The target was a YjfI family protein from Delftia.

Target sequence: MDNSRQAYRDIHALAGDLQQSALVQGGRLHIEVLEGADASLLVSLPEFGDLPVHVALSGDQLVVEAFLWPADQVHDRAGLNEQMLRLQKLFPFTTMALEPQAHGGEGYVMFAALHASSSEGDIIAEILTLADSVIQATEALAHYLTPVPAPASASASAQA

Starting binder sequence: MRRYRSSPRSRRLQRRALDNGYNIQPLPDGTYNVFAIDEDGKYSFAKMDDDELLDWLEREFLGD

Modelled complex:
């Protein structure tokens, strides 16, 4: 017989639990189930500029993941990759990785894996830790991105 | 942490951007890196503040 706490086996069960949480009820997290062949959860974090965090079940693991930047916007990939490895110990609860993107090309992400039996509270804590780690990683590594021209509105200043 | 001025409207527009392959990365200084992908799978990159981001979202995704 199983113990009193069972693993999440269905992302909809996690979504239901999160909907009842104080953070979602208070508007500090927004969640949406993304349906498909393997349903997943999109978490939006208003306190982190509406950073999207994806949550999915993968066997006995629950994976939380956030996008960093596309690989083709990095002017020194070898330097960035080395720095990501050197900085990894500053983010002990997350992993930086390079992976294919659904819309094409490759992208850098940060992710973490939890056991599917993790409590709702531990899952929320990891989502928040991931979000904070993403913000810190962007600050530490932004100089590896292609220099950014100031974007313009649809006005004439866009031609400069 | 930085606070983005989040609303149901801005989140809906950001979801549309995400569905179309755009990624919006908030930064510690209260600005955003906006990564847009074209039909050939190539990204372009722009930095925006809050007002520029909301204006861009409304221009590109409100009418779709």
């Amino acid at each position: 017989m199983d113990n009193s706490r069972q693993a999440y086996r269905d992302i909809h069960a996690l979504a239901g639990d999160l909907q009842q949480s104080a953070l979602v009820q208070g508007g500090r997290l927004h969640i949406e189930v993304l349906e498909g062949a393997d349903a997943s959860l999109l978490v939006s974090l208003p306190e982190f500029g509406d950073l999207p965090v994806h949550v999915a079940l993968s066997g006995d693991q629950l994976v939380v993941e956030a996008f960093l930047w596309p690989a083709d916007q990095v002017h020194d990939r070898a330097g960035l990759n080395e720095q990501m490895l050197r900085l990894q110990k500053l983010f002990p609860f997350t992993t930086m990785a390079l992976e294919p993107q659904a819309h094409g090309g490759e992208g850098y992400v940060m992710f973490a894996a939890l056991h599917a039996s993790s409590s709702e509270g531990d899952i929320i804590a990891e989502i928040l830790t991931l979000a904070d780690s993403v913000i810190q990683a962007t600050e530490a590594l932004a100089h590896y991105l292609t220099p950014v021209p100031a974007p313009a509105s649809a006005s004439a200043s866009a031609q400069a | 942490m930085r606070r983005y001025r989040s609303s149901p409207r801005s989140r809906r527009l950001q979801r549309r951007a995400l569905d179309n392959g755009y990624n919006i990365q908030p930064l510690p200084d209260g600005t955003y890196n906006v990564f847009a992908i074209d039909e050939d799978g190539k990204y372009s990159f722009a930095k925006m503040d809050d007002d520029e981001l909301l204006d861009w979202l409304e221009r590109e995704f409100l009418g779709d």

Every structure and binding effect described here was predicted by computation, and none was measured.

The first variant carried Ala46Glu, in the third strand of the binder, where the alanine had made no lasting contact with the target. Computed binding was essentially unaltered. The glutamate found no steady partner either, which suggested that this position lay far enough outside the interface to accept a larger, charged side chain. The starting sequence remained the working design.

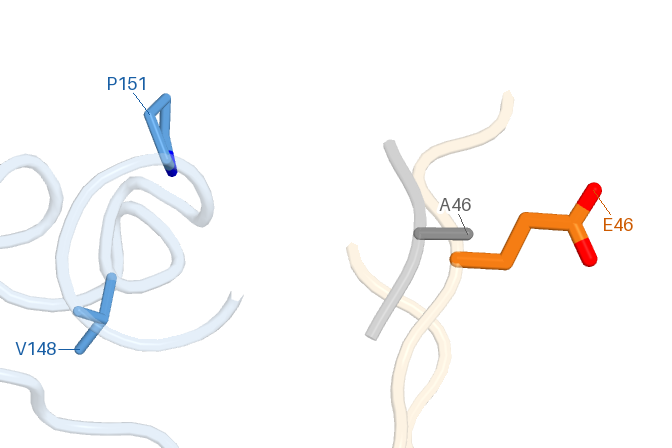
Ala46Glu near target Val148 and Pro151, with the old side chain in gray, the new one in orange and target residues in blue. In every panel, a dashed line is a polar contact in that particular model; the discussion ignores those that don't recur across predictions.

Asn23Asp altered a residue in the binder's first strand that rested against target Phe67. The variant was likely a poorer binder than the working design and was not kept. No reliable bound arrangement was obtained for it. Asparagine and aspartate are nearly the same shape, so the probable cause was the added negative charge, which an aromatic neighbor would do little to stabilize.

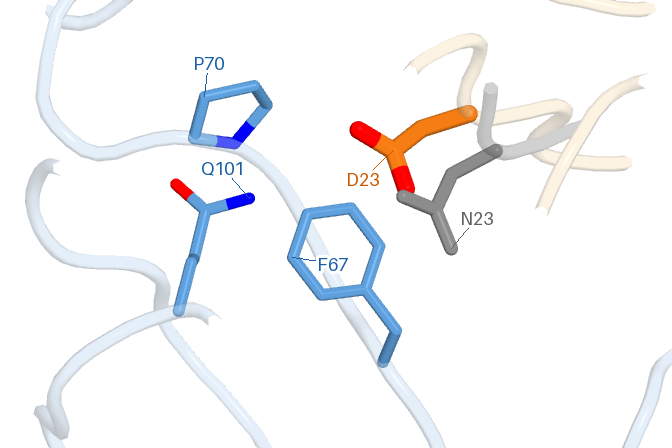
Asn23Asp with target Phe67, Pro70 and Gln101.

Tyr43Leu replaced a third-strand residue that lay against target Pro70, Asp72 and Gln73 and formed backbone hydrogen bonds with the latter two. Introducing it decreased the predicted affinity, and the tyrosine was retained. The variant's placement on the target was uncertain. Leucine can make the same backbone bonds in principle, so the loss more plausibly arose from the side chain, which may have helped hold the strand against this target loop.

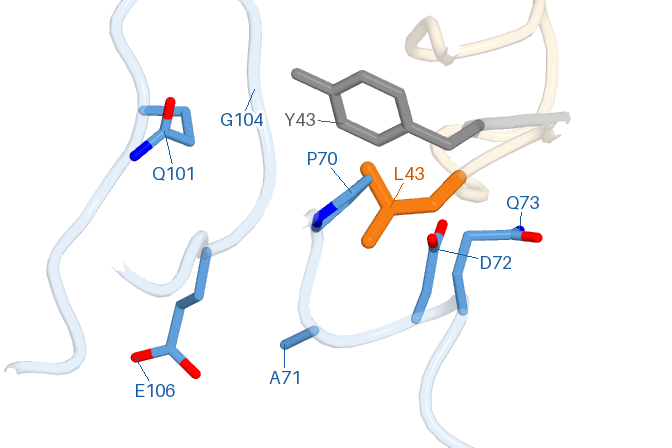
Tyr43Leu, superimposed on the earlier complex, with target Pro70, Asp72 and Gln73.

Arg2Gln/Tyr43Phe combined a second substitution of that tyrosine with a mutation near the binder's N terminus, where Arg2 had no persistent target contact. With both made, binding was likely to be poorer, and neither was adopted. The model gave no dependable contacts. Phenylalanine keeps the ring, so the result could point to a role for the tyrosine hydroxyl, which leucine also lacked. The simultaneous loss of a positive charge at position 2 prevented a firm assignment.

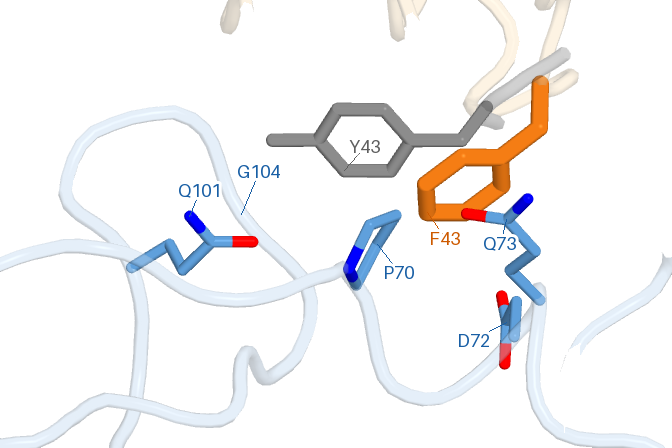
Tyr43Phe with target Pro70, Asp72 and Gln73.

Lys47Leu changed a residue farther along the third strand that touched target Val148. It rendered the binder less potent in the prediction and was discarded. The complex could not be modelled with confidence. Leucine would ordinarily suit a valine neighbor, so the original contact did not explain the result; the lysine's reach or charge may have mattered.

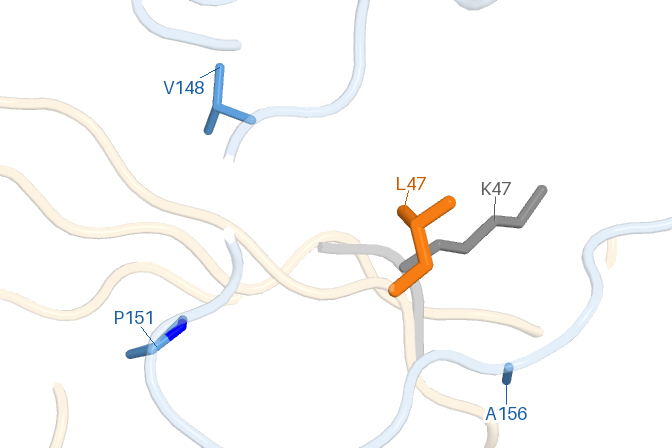
Lys47Leu with target Val148, Pro151 and Ala156.

Tyr4Arg fell in the binder's N-terminal loop, where the tyrosine lay over target Gly49 and Asp50. This variant was predicted to bind worse and was set aside. No well-defined binding mode emerged, although an arginine might have paired with Asp50. A flat ring can lie close to the backbone exposed at a glycine, and that fit was perhaps worth more than a possible charge pair.

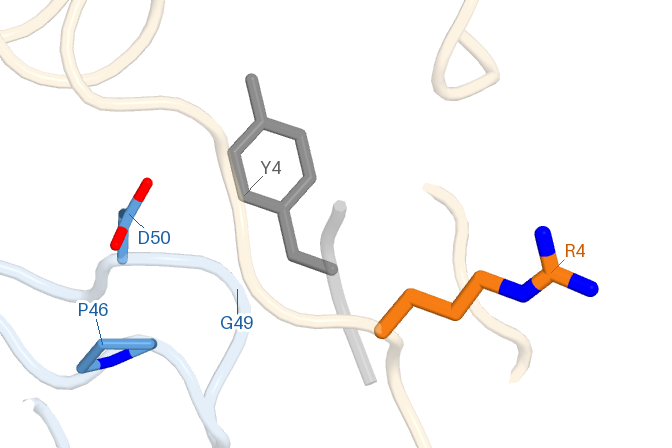
Tyr4Arg, superimposed on the earlier complex, with target Pro46, Gly49 and Asp50.

Phe45Arg replaced a third-strand ring that contacted target Gln73 and Leu145. The computation gave much tighter binding, and the variant became the working design. The arginine no longer touched Gln73, but it kept the contact with Leu145, reached target Val148 and formed a hydrogen bond to the backbone of target Thr146. This stretch offered both nonpolar side chains and an available backbone group. Arginine probably suited it because its aliphatic stem could pack against the former while its guanidinium group bonded to the latter.

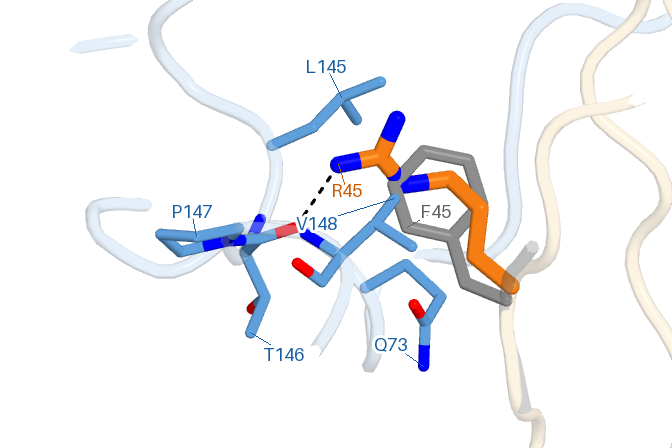
Phe45Arg with target Gln73, Leu145, Thr146 and Val148.

Pro26Leu altered a first-strand residue of the binder that nestled among target Phe48, Gly49, Leu51 and Ile135. The variant was likely a far poorer binder than the working design, so the proline stayed. It yielded no trustworthy complex. Both residues are nonpolar, which suggested that shape was decisive: leucine may have been too bulky for the site, and it lacked the backbone restraint of the proline ring.

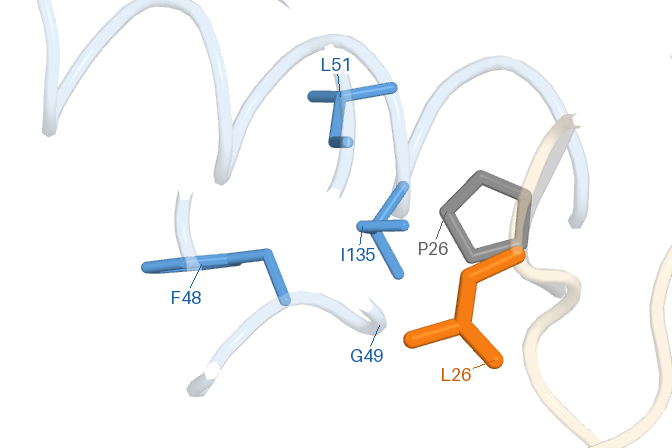
Pro26Leu, superimposed on the earlier complex, with target Phe48, Gly49, Leu51 and Ile135.

Lys42Gln removed the charge from a third-strand residue that only grazed target Asp72. Introducing it left the predicted affinity about the same, and the working design kept its lysine. The glutamine made similarly marginal contact. The lysine had evidently gained little from the nearby carboxylate, as would be expected for opposite charges that remained largely solvated.

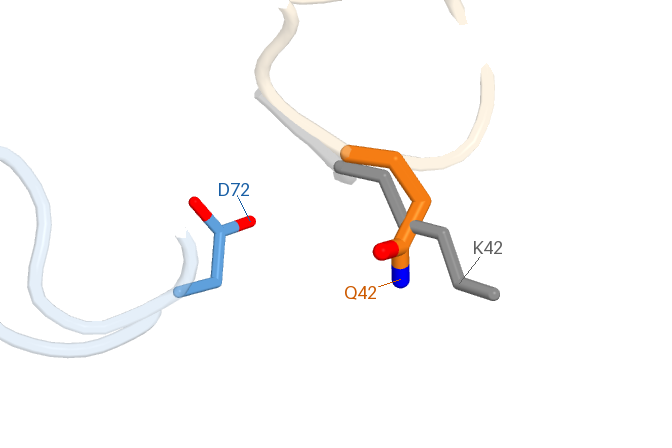
Lys42Gln with target Asp72.

Arg11Tyr/Arg15Lys changed two residues in the binder's helix. Arg11 had hydrogen-bonded to target His30 and lain against both His30 and Asp50, while Arg15 had formed a salt bridge with target Glu32. With these mutations, binding was expected to be far poorer, and both arginines were retained. The binder could not be placed reliably. Tyrosine removed a positive charge near Asp50, and lysine kept the charge at position 15 but offered less reach and fewer hydrogen-bond donors. Either mutation, or both, could have been responsible.

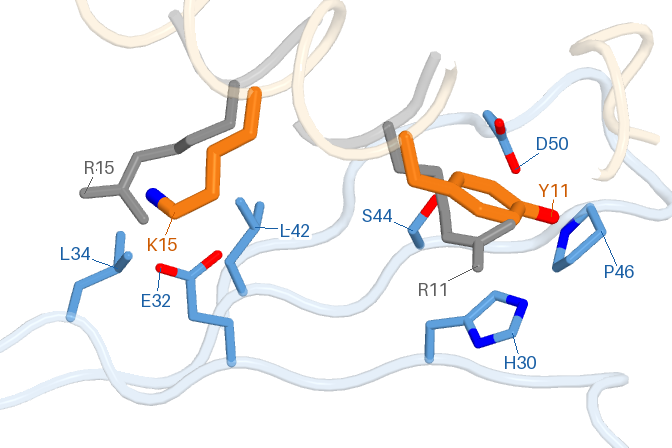
Arg11Tyr/Arg15Lys, superimposed on the earlier complex, with target His30, Glu32 and Asp50.

Phe35Ala truncated a residue in the binder's second strand whose ring sat against target Trp69, Pro70 and Gln73. The mutation rendered the binder much less potent by computation and was rejected. No credible bound structure was found. Tryptophan and proline both pack well against aromatic rings, and a methyl group probably left most of that surface uncovered.

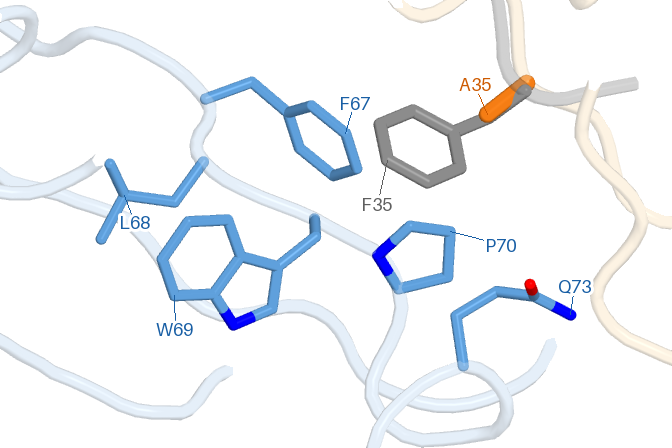
Phe35Ala, superimposed on the earlier complex, with target Trp69, Pro70 and Gln73.

Gln25Val/Pro28Ala altered the binder's first strand and the loop after it. Gln25 had hydrogen-bonded to the backbone of target Leu68 and touched target Trp69 and Thr138, while Pro28 had rested on target Ile135 and Glu139. The variant was predicted to bind better, and both mutations entered the working design. Val25 contacted target Phe67 in place of the glutamine's partners, and Ala28 kept only Glu139. Elsewhere, binder Ile37 gained contact with target Gly104, and binder Tyr43 stopped packing against Gln73. Valine favors strands and suits an aromatic neighbor, while alanine may have relaxed the loop, but their contributions could not be separated.

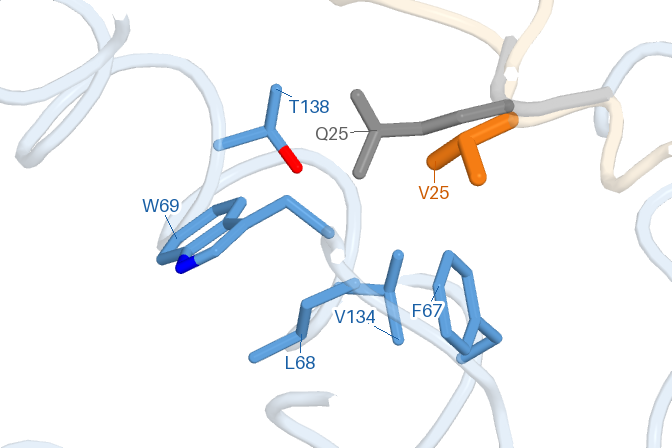
Gln25Val with target Phe67, Leu68, Trp69 and Thr138.

Arg11Ile/Phe35Val placed branched, nonpolar side chains at two binder positions. Arg11 still engaged target His30 and Asp50, and Phe35 now touched target Phe67 as well as Trp69, Pro70 and Gln73. Computed binding was far weaker, and the pair was dropped. The binding geometry was unresolved. Isoleucine could not supply the arginine's side-chain hydrogen bond, and valine offered much less surface than phenylalanine. The result agreed with that for Phe35Ala, but it did not establish a separate cost for losing Arg11.

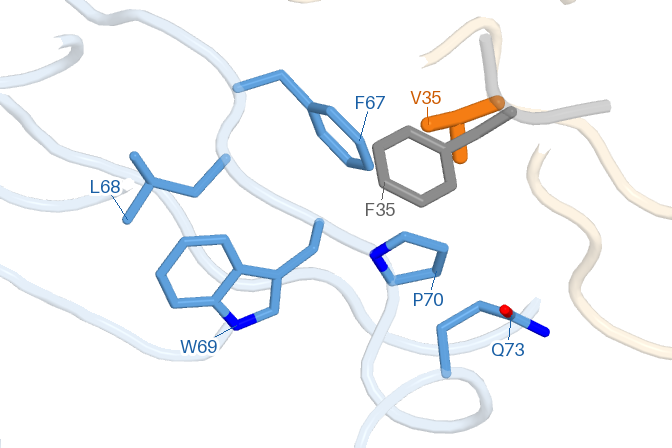
Phe35Val, superimposed on the earlier complex, with target Phe67, Trp69, Pro70 and Gln73.

Val25Asp changed the newly installed valine, which lay against target Phe67. This was likely a much poorer binder than the working design, and Val25 was kept. The prediction did not settle on a dependable complex. Because the position had accommodated both polar glutamine and nonpolar valine, the likely problem was a negative charge partly buried against a largely nonpolar surface. Aspartate's low preference for strands may have added to the cost.

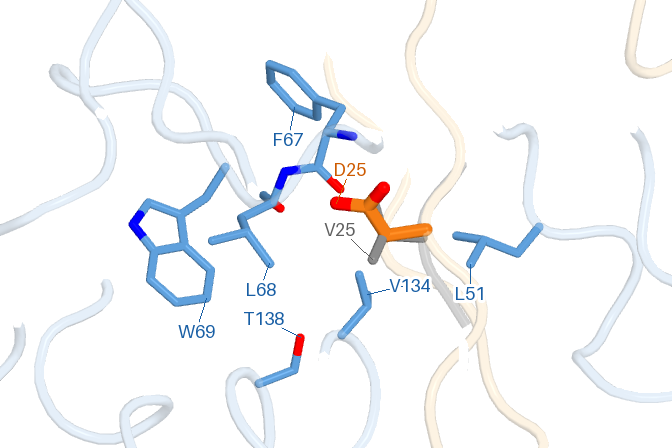
Val25Asp, superimposed on the earlier complex, with target Leu51, Phe67, Trp69 and Val134.

Asn23Asp was then tested in the current working design, in which the asparagine still contacted target Phe67. Introducing it sharply decreased the predicted affinity, and it was again rejected. The aspartate touched Phe67, but the binder as a whole sat differently on the target. Together with the earlier Asn23Asp and Val25Asp variants, this suggested that the surface around Phe67 tolerated a carboxylate poorly.

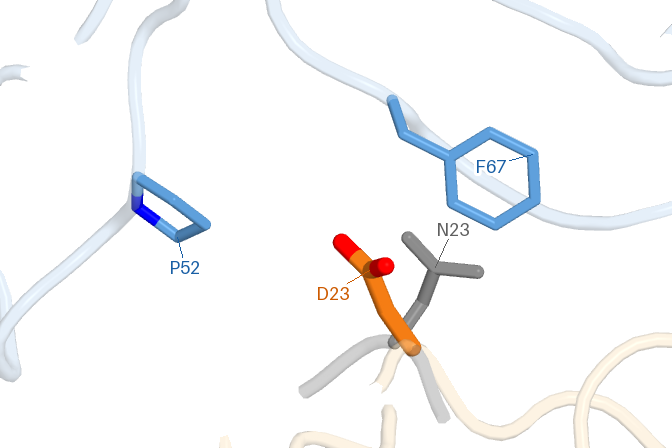
Asn23Asp with target Pro52 and Phe67.

Gln14Lys added a positive charge to the binder's helix, at a residue that had only brushed target Gly49 and Asp50. With this mutation, binding was likely to be better, and it was carried forward. The lysine lay against Asp50, formed a salt bridge with it and donated a hydrogen bond to the backbone of Gly49. In addition, binder Tyr4 gained contact with target Phe48 and binder Arg15 with target Leu42, while Val25 lost its contact with Phe67. The gain probably came from an amino group that could reach both the carboxylate and the adjacent backbone carbonyl.

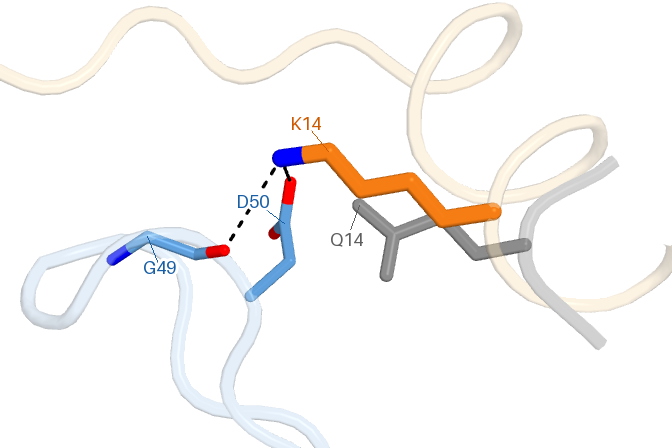
Gln14Lys with target Gly49 and Asp50.

Leu27Thr substituted a first-strand residue of the binder that leaned on target Thr138. It rendered the binder neither more nor less potent in the model, and the leucine remained. Threonine preserved the contact, and binder Ala28 gained a backbone hydrogen bond to Thr138. The new bond may have offset a smaller nonpolar surface, or the position may simply have been permissive.

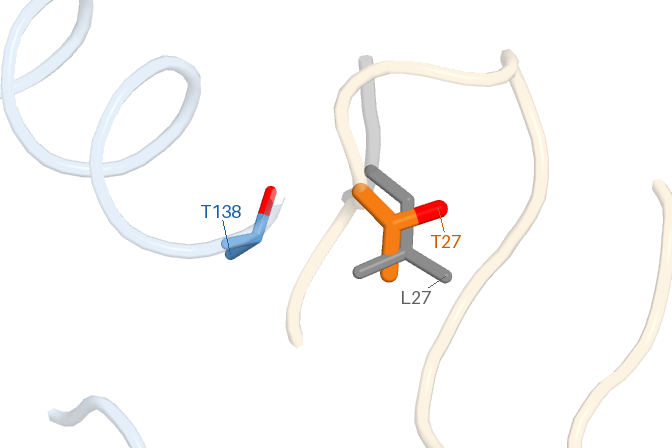
Leu27Thr with target Thr138.

The best design overall carried Gln14Lys/Gln25Val/Pro28Ala/Phe45Arg. It was predicted to bind far better than the starting design, through an interface that was modelled with confidence.

Final binder sequence: MRRYRSSPRSRRLKRRALDNGYNIVPLADGTYNVFAIDEDGKYSRAKMDDDELLDWLEREFLGD

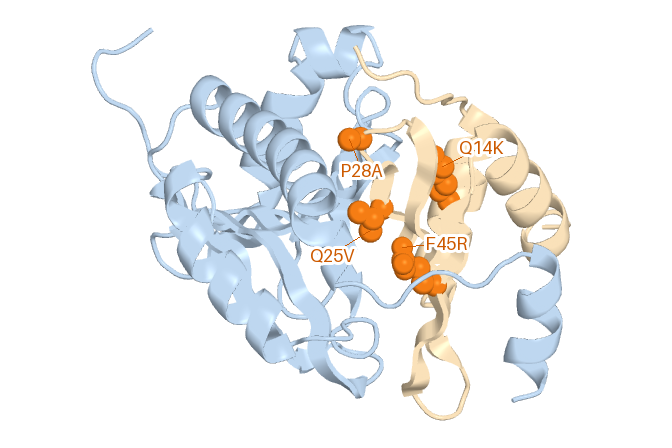
The whole final complex, with the target in pale blue, the binder in pale orange and side chains that differ from the start as orange spheres.

Taken together, the predictions favored a binder that combined closely fitted rings with long, positively charged side chains. Binder Pro26 filled the site formed by target Phe48, Gly49, Leu51 and Ile135, and Tyr4 covered part of the same region. Binder Phe35 spanned target Phe67, Trp69, Pro70 and Gln73, with Tyr43 alongside on the Pro70 to Gln73 segment. Among the charged binder residues, Lys14 paired with target Asp50 and the Gly49 backbone, and Arg45 engaged target Leu145, Thr146 and Val148. Binder Arg11 and Arg15, facing target His30 and Glu32, also appeared worth keeping, although neither was changed alone. Val25 and Ala28 were favored as a pair.

The predictions argued against aspartate at binder positions 23 and 25 near target Phe67, small side chains at 35, leucine at 26, 43 or 47, and arginine at 4. Binder positions 27, 42 and 46 each accepted the one substitution tried. Positive charge was favored where it reached a specific partner, as at 14 and 45, and mere proximity to an acidic target residue was not enough.